The target is a toxin of the ToxN/AbiQ family from Lachnospiraceae, part of a type III toxin-antitoxin system, in which an RNA antitoxin keeps a protein toxin in check. The binding site spreads over several helices and loops, mixing lysines and arginines with exposed aromatic rings, serines and asparagines.

Target sequence, possibly one domain of the protein: MENESPILYYVDKEYLKYLHKEDYRVSVKFNNRPFAGIVTLVGDRKYIIPLTSQTTEERKNAGKNKRSSLITTFVTETSGKEISNLLYNNMIPVNEQIITALEIDPETDTYESNEIRYLRKNWETIKKKAEKIFNQRYDIESHNFNFLKKTCCDFKKLEKALDQFEIRQEEK

Starting design, a helical minibinder of 84 residues: SDDDDEDSEDYELEQESANRIISGVLEAADEILADGDFSDPDEQEDLLQSVLATKEQYKGPDGVATAETLGEFERFIERLRRRM

Modelled complex:
């Protein structure tokens, strides 16, 4: 099936707490933050990627020329102002029962509508970067392997955790 | 009694986790620096931006990292910039 246009989601807090026990790199505080999704990765797994705000001060200190971080994508509004970061290192596997889509009016000029417009314009690049980070996370030949192992969630372990979580959902 | 402390417990777990992540990230970044051929400007910039992105993750409006822990990032970033 063709990929749908990306939108924003909130993630169930109990799921985040469950994953956090499996991997401390999953932040429970992300229940208050939207995620961009959905990205389909290897094995038809569905992932969403958290967004977090970036201060103007931190952006200026990142350097004169904007460069793509190894683990993030800077999200910009139409003016070119950076408003948030996609955190690929914290992307998590999900199913439809644990996420809630945000209803965003794309005709408004809100923080979220600007994020959605950026995501829609750049979605193919974002999907490719998510795949790259997933693959490099487990590529022991990459000189970035140790850094990615420390900063990225253990995506494969979380996939197994989701499978177990789905069993709990079905029993209810 | 367990249920009443849920929000406090969440913050304590998040803070402890942030400290572990920061320590692990800085350790891995030190390993990259200790690799004897850390002279490529593109690799230096990628490391700097990745460390800054990690710091931003824990400093922003939702950040739970302590000022002491963020100070560890600042000191590492300063060391890295001096080698660049």
């Amino acid at each position: 099936m063709e990929n749908e246009s990306p939108i924003l989601y909130y993630v169930d807090k109990e799921y985040l707490k469950y994953l956090h026990k499996e991997d401390y790199r999953v932040s429970v505080k992300f229940n208050n933050r939207p995620f961009a999704g959905i990205v389909t990765l290897v094995g038809d797994r569905k992932y969403i990627i958290p967004l977090t705000s970036q201060t103007t001060e931190e952006r200026k200190n990142a350097g004169k020329n904007k460069r793509s971080s190894l683990i993030t994508t800077f999200v910009t509004e139409t003016s070119g102002k950076e408003i948030s970061n996609l955190l690929y290192n914290n992307m998590i596997p999900v199913n439809e029962q644990i996420i809630t889509a945000l209803e965003i009016d794309p005709e408004t000029d809100t923080y979220e509508s600007n994020e959605i417009r950026y995501l829609r314009k750049n979605w193919e690049t974002i999907k490719k970067k998510a795949e790259k980070i997933f693959n490099q996370r487990y590529d022991i030949e990459s000189h970035n392997f140790n850094f990615l192992k420390k900063t990225c969630c253990d995506f494969k372990k979380l996939e197994k955790a989701l499978d177990q979580f789905e069993i709990r959902q079905e029993e209810k | 009694s367990d249920d009443d402390d849920e929000d406090s417990e969440d913050y304590e777990l998040e803070q402890e986790s942030a400290n572990r992540i920061i320590s692990g990230v800085l350790e891995a970044a030190d390993e990259i620096l200790a690799d004897g051929d850390f002279s490529d400007p593109d690799e230096q910039e990628d490391l700097l931006q990745s460390v800054l992105a990690t710091k931003e993750q824990y400093k922003g409006p939702d950040g739970v990292a302590t000022a002491e822990t963020l100070g560890e990032f600042e000191r590492f970033i300063e060391r890295l910039r001096r080698r660049m």

Every structure and every statement about binding here comes from computation, and none from experiment. Each candidate was made from the current lead, initially the starting design.

## Candidate 1: I21M+D42Y

Ile21, on the binder's first helix, rested against target Tyr24 and Arg25, while Asp42, on the second, had no lasting contact. With both replaced, the design was predicted to bind more weakly and was set aside. No reliable bound arrangement emerged. A flexible methionine may fit less snugly than a branched isoleucine, but its effect could not be separated from the tyrosine's.

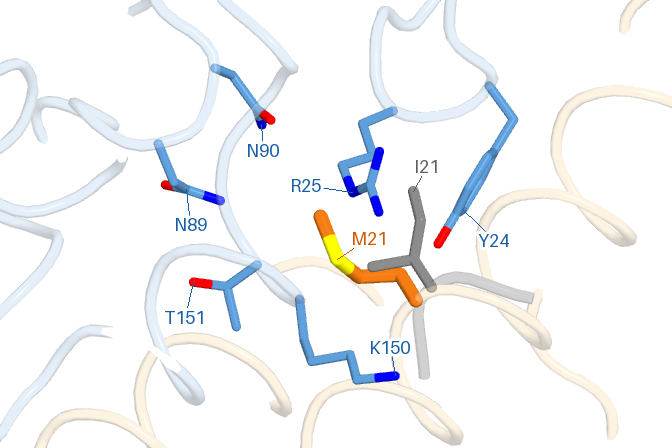
I21M with target residues including Tyr24 and Arg25, showing the old side chain in gray, the new one in orange and the target's residues in blue. Here and below, any dashes link polar atoms that lie close in one sampled model; the text goes by what most predictions agree on, which may be fewer bonds.

## Candidate 2: A28K

Binder Ala28, on the first helix, sat against target Phe147 and Lys150. Lysine made the modelled interaction weaker, so alanine stayed. The binder's placement became uncertain, plausibly because a long, positive side chain crowded the ring and repelled the target's lysine.

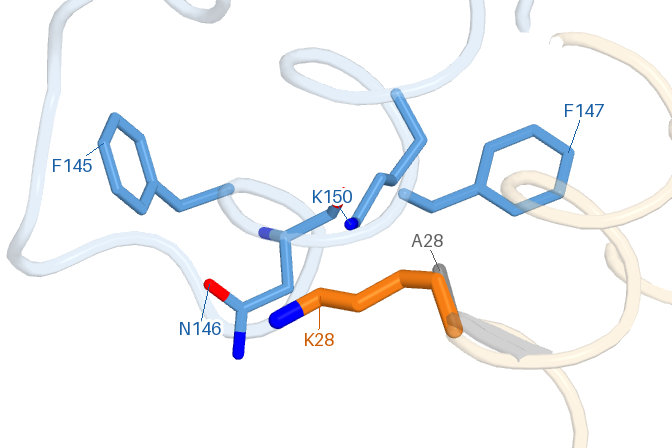
A28K overlaid on the earlier design's pose, near target Phe147 and Lys150.

## Candidate 3: E14L+E31D+Q57E+R81E

Binder Glu14 hydrogen-bonded to target Ser27 and the Val28 backbone. Gln57, on the binder's second helix, bonded to target Asn89 and Asn90 and leaned on Leu87. Binder Glu31 and Arg81 only grazed target Asn146 and Asn61, respectively.

The combination was predicted to bind worse and was dropped. It could not be placed with confidence. Leucine's side chain cannot form hydrogen bonds, and glutamate lacks glutamine's donor group, so either could have contributed.

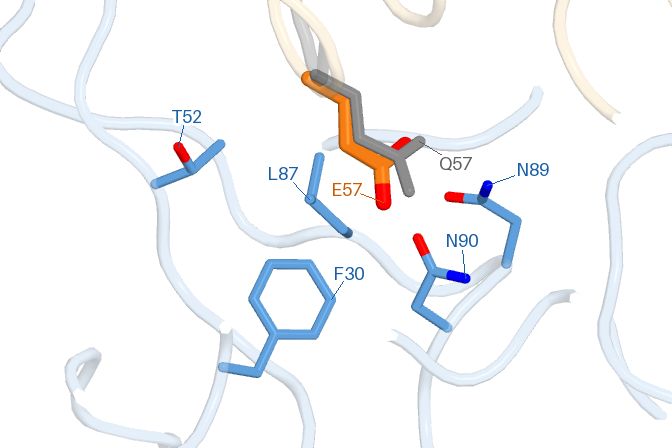
Q57E overlaid on the earlier design's pose, with target Leu87, Asn89 and Asn90.

## Candidate 4: D46E+E56Y

On the binder's second helix, Asp46 brushed target Ser68. Binder Glu56 hydrogen-bonded to the backbone of target Thr55 and lay against Gln54 and the like-charged Glu58. Predicted binding weakened, and the current lead stood. There was no dependable structure to explain why, though tyrosine's bulk may have cost more than relieving the charge repulsion gained.

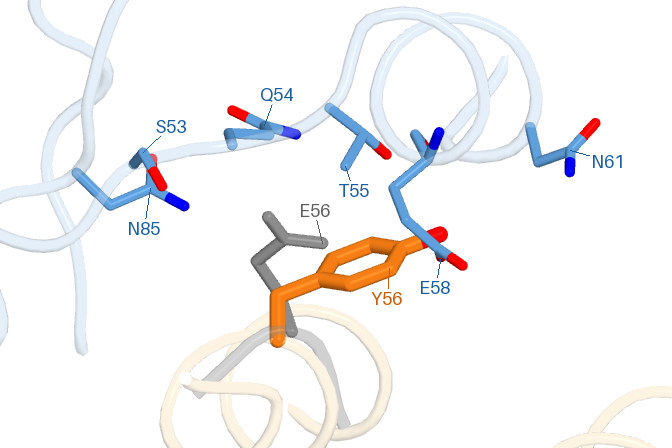
E56Y superimposed on the earlier design's pose, beside target Gln54, Thr55 and Glu58.

## Candidate 5: S17G+E31Q

In the binder's first helix, Ser17 hydrogen-bonded to target His20 and touched Tyr24, while Glu31 just reached target Asn146. The candidate was predicted to bind about as well as the current lead and was not adopted.

Binder Gly17 only skimmed the tyrosine, and Gln31 remained marginal. Elsewhere, binder Glu14 lost contact with target Lys29, and binder Glu27 lost its salt bridge to target Lys150, suggesting that these contacts contributed little.

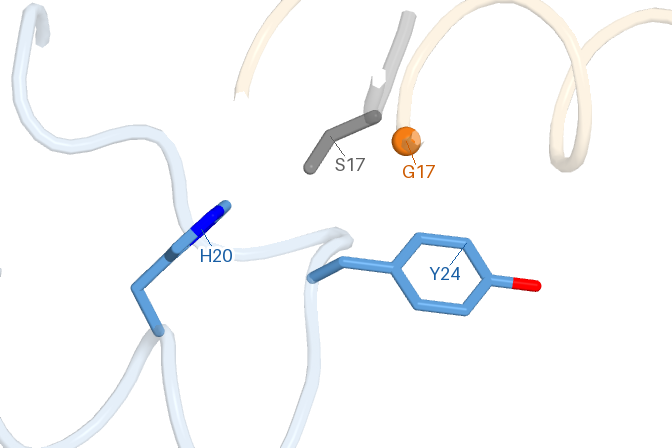
S17G next to target His20 and Tyr24.

## Candidate 6: A53R+Q57R

Two arginines entered the binder's second helix, replacing Ala53, which touched target Thr72, and Gln57, the partner of target Asn89 and Asn90. The modelled interaction got weaker, and neither was kept. No clear binding mode remained. Two long, positive side chains may be hard to accommodate against a surface already rich in positive charge.

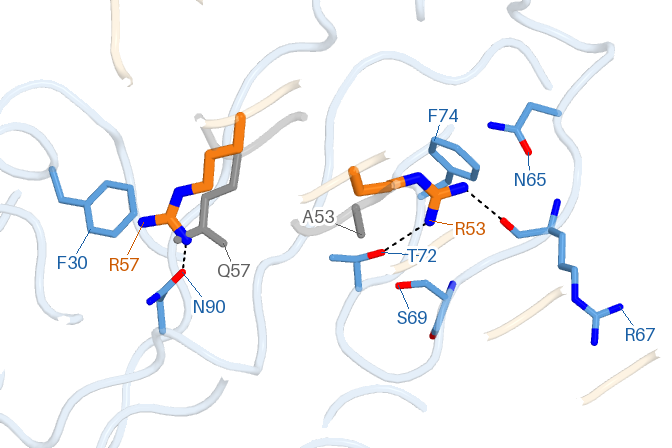
A53R+Q57R among target residues including Arg67, Thr72 and Asn90.

## Candidate 7: E27Q

This substitution removed the charge from binder Glu27, which formed a salt bridge with target Lys150. Predicted binding was essentially unchanged, and the current lead was retained.

Gln27 found no steady partner. Small contacts rearranged, with binder Val25 picking up target Lys150 and binder Ala28 trading that lysine for target Asn146. The bridge appeared dispensable, as salt bridges exposed to water often are.

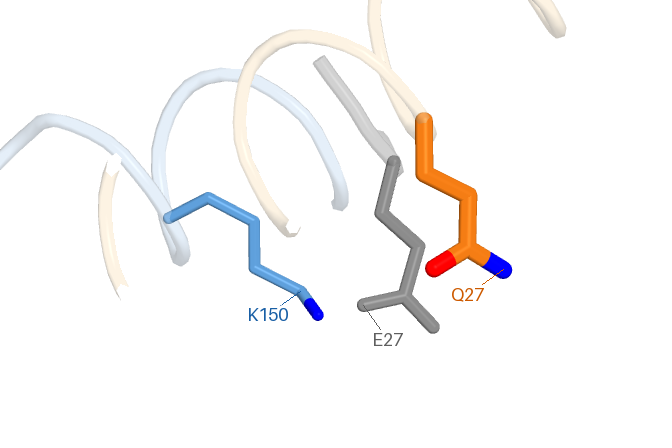
E27Q beside target Lys150.

## Candidate 8: D10I+E43N+S50L+Q57L

Binder Asp10 formed salt bridges with target Lys13 and Lys17, and binder Glu43 grazed target His143. Binder Ser50 bonded to the backbone of target Leu70 and touched Phe147, while binder Gln57 engaged the two target asparagines.

This candidate was predicted to bind more weakly and was discarded. Its position on the target was unresolved. Three polar contact residues had become hydrophobic, probably leaving their partners unsatisfied, although no single substitution could be blamed.

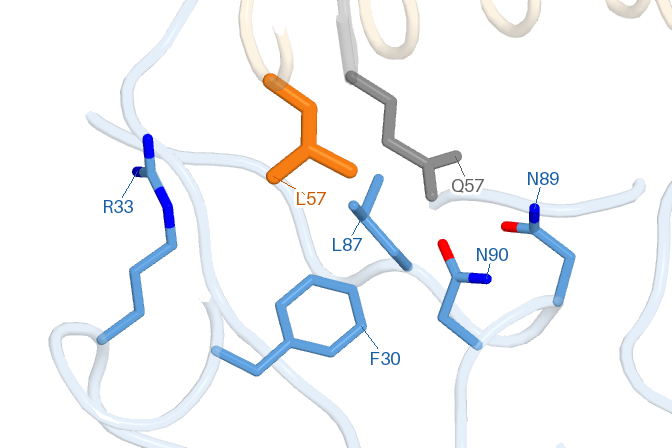
Q57L with target Leu87, Asn89 and Asn90.

## Candidate 9: G24A+D42E+Q57R+M84R

Binder Gly24 lightly touched target Lys150, binder Asp42 and Met84 had no regular partners, and binder Gln57 bonded to target Asn89 and Asn90. The modelled interaction came out about level, leaving the current lead in place. However, the complex had no trustworthy geometry, so contacts could not explain the tie, and it was weak evidence that arginine suited position 57.

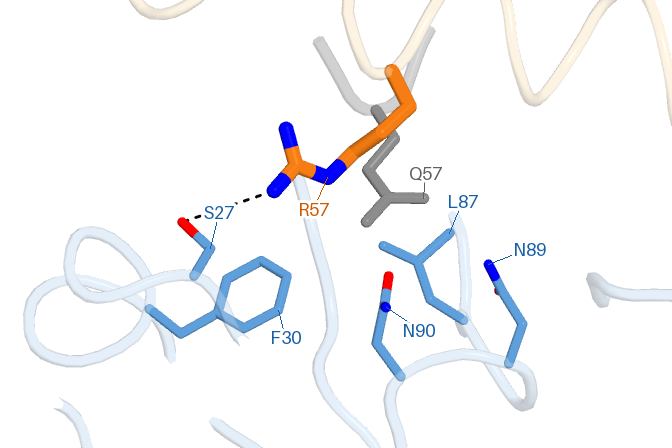
Q57R near target Phe30, Leu87, Asn89 and Asn90.

## Candidate 10: R20Y+D46E

Arg20, on the binder's first helix, lay against target Tyr24, and binder Asp46 scarcely reached target Ser68. The pair was predicted to bind more tightly, and this candidate became the current lead.

Glu46 hydrogen-bonded to target Ser68 and nestled against Ser69 and Leu70, whereas binder Tyr20 made no lasting contact. Binder Gln49 gained a hydrogen bond to target Arg67, although binder Glu14 lost its bonds to target Ser27 and Val28. Glutamate's extra methylene probably helped it reach the loop. Still, D46E was never tested alone, and it had accompanied weaker predicted binding when paired with E56Y.

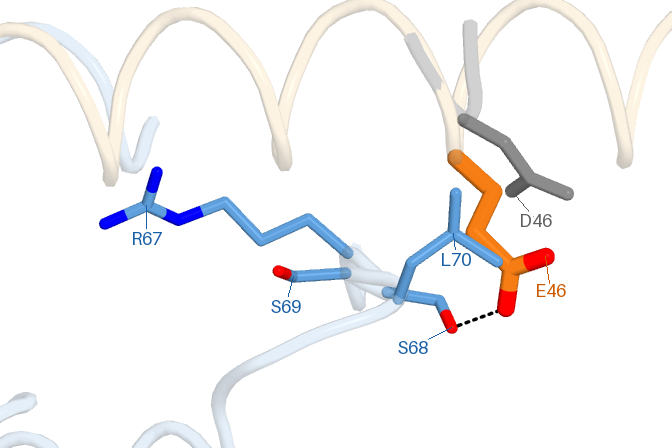
D46E alongside target Arg67, Ser68, Ser69 and Leu70.

## Candidate 11: S17G

In the current lead, binder Ser17 rested on target Tyr24. Glycine alone made no appreciable difference to predicted binding and was not carried forward. It kept only a faint contact with the ring, and binder Ala53 lost touch with target Ile71. The serine side chain seemed to be a minor contributor.

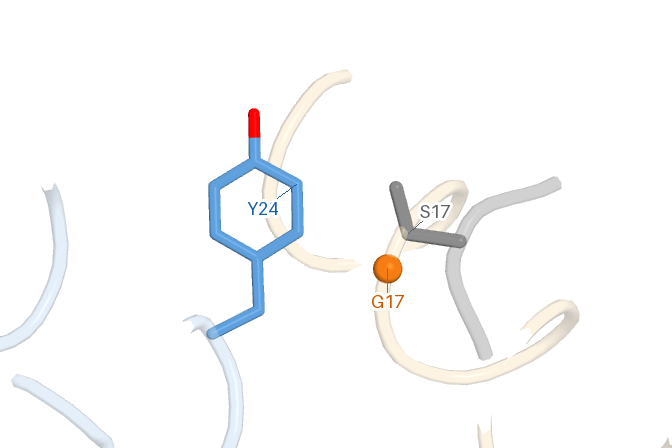
S17G beside target Tyr24.

## Candidate 12: S39K

Ser39 sat in the loop after the binder's first helix, without a consistent target contact. With lysine there, the modelled interaction got stronger, making this the current lead. Lys39 had no steady partner either, so the contacts did not explain the gain. An effect on the loop's shape or on local charge in this very acidic binder is possible.

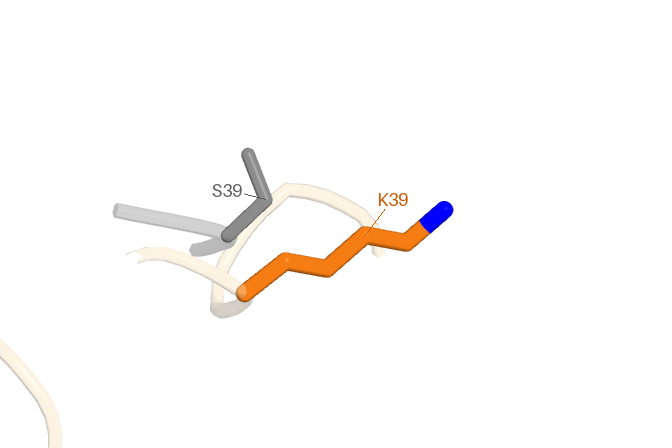
S39K, with no target residue close enough to be drawn.

## Candidate 13: E31D+F38A

Binder Glu31 by now hydrogen-bonded to target Asn146, while Phe38, at the end of the binder's first helix, had no stable contact. The candidate was predicted to bind far worse and was dropped. No convincing bound structure was found. The shorter aspartate may have fallen short of the asparagine. Both candidates containing E31D lost ground, but neither isolated it.

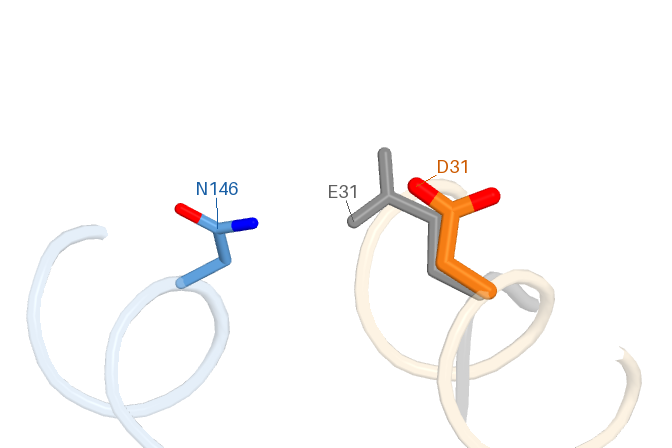
E31D laid onto the earlier design's pose, next to target Asn146.

## Candidate 14: Y20R+G36F+F38A+T66Y

These substitutions replaced Tyr20, Gly36 and Phe38 in the binder's first helix and Thr66 in a binder loop, none of which steadily touched the target. The result was predicted to bind far more tightly and became the current lead.

The binder shifted on the target. Its restored Arg20 met target Tyr24 again, and its Ala38 settled against target His143. Binder Glu6 gained salt bridges to target Lys13 and Lys17, and binder Asp10 regained one to Lys13, while binder Val25 and Ala28 shed some contacts. The new Phe36 and Tyr66 found no lasting partners.

A smaller residue at position 38 may have allowed a seating with better charge pairing. Yet F38A was also in the previous candidate, so the credit belongs to the combination.

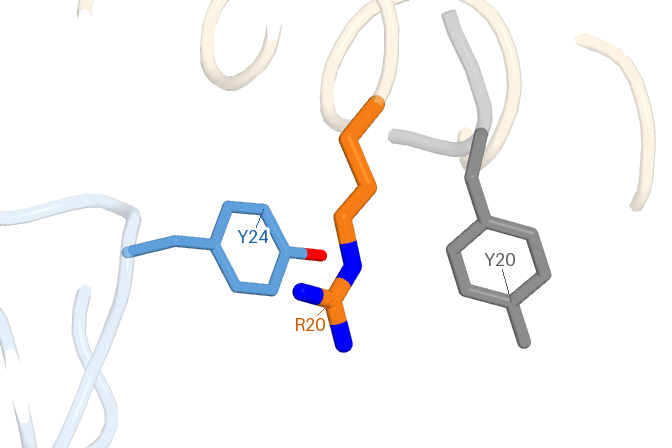
Y20R beside target Tyr24.

## Candidate 15: Q57R

Binder Gln57 still hydrogen-bonded to target Asn89 and Asn90, and this time it was changed alone. The modelled interaction became far weaker, so glutamine stayed. The binder could no longer be placed reliably. Arginine is longer and its side chain cannot accept hydrogen bonds, so it probably could not reproduce the amide pairing. The tie in candidate 9 suggests that the cost depends on the surrounding sequence.

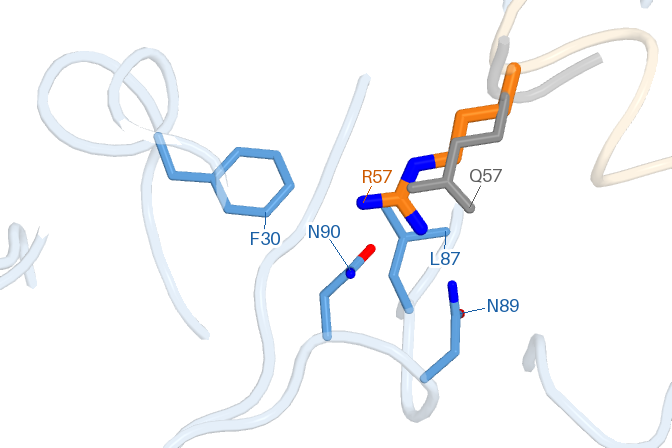
Q57R overlaid on the earlier design's pose, with target Phe30, Leu87, Asn89 and Asn90.

## The final design

Candidate 14 was the best overall, predicted to bind far better than the start and with a confidently modelled interface. It carried G36F+F38A+S39K+D46E+T66Y, position 20 having returned to arginine.

Final sequence: SDDDDEDSEDYELEQESANRIISGVLEAADEILADFDAKDPDEQEELLQSVLATKEQYKGPDGVAYAETLGEFERFIERLRRRM

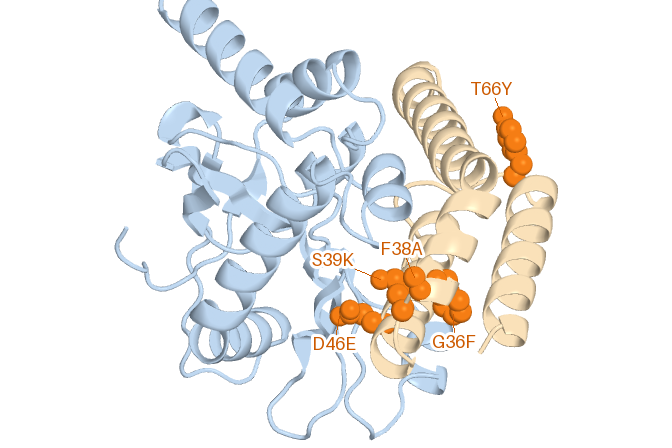
The final complex, with the target in pale blue, the binder in pale orange and side chains that differ from the start as orange spheres.

## What this target wants

Along the binder's first helix, the predictions favor acidic residues at positions 6 and 10 facing the target's Lys13 and Lys17 patch, and a glutamate at 14 bonding to target Ser27 and the Val28 backbone. Binder Arg20 and Ile21 covered target Tyr24, while the binder's hydrophobic Val25, Ile32, Leu47 and Val51 gathered around target Phe147. Binder Asp35, Ala38 and Lys39 met target His143, with the lysine also bonding to target Asn144 in the final model. Many of these roles were never tested individually.

From the second helix onward, the predictions favor polar side chains with suitable reach: glutamate at 46 and serine at 50 for the target's Ser68 to Leu70 loop, glutamine at 57 for target Asn89 and Asn90, and aspartate at 62 for target Arg33. Binder positions 17 and 27 tolerated the changes tried.

The clearest things to avoid are lysine in place of the small Ala28 and replacement of Gln57, which never yielded a reliable complex. With less certainty, the predictions also argue against shortening binder Glu31 or exchanging polar contact residues for hydrophobic ones.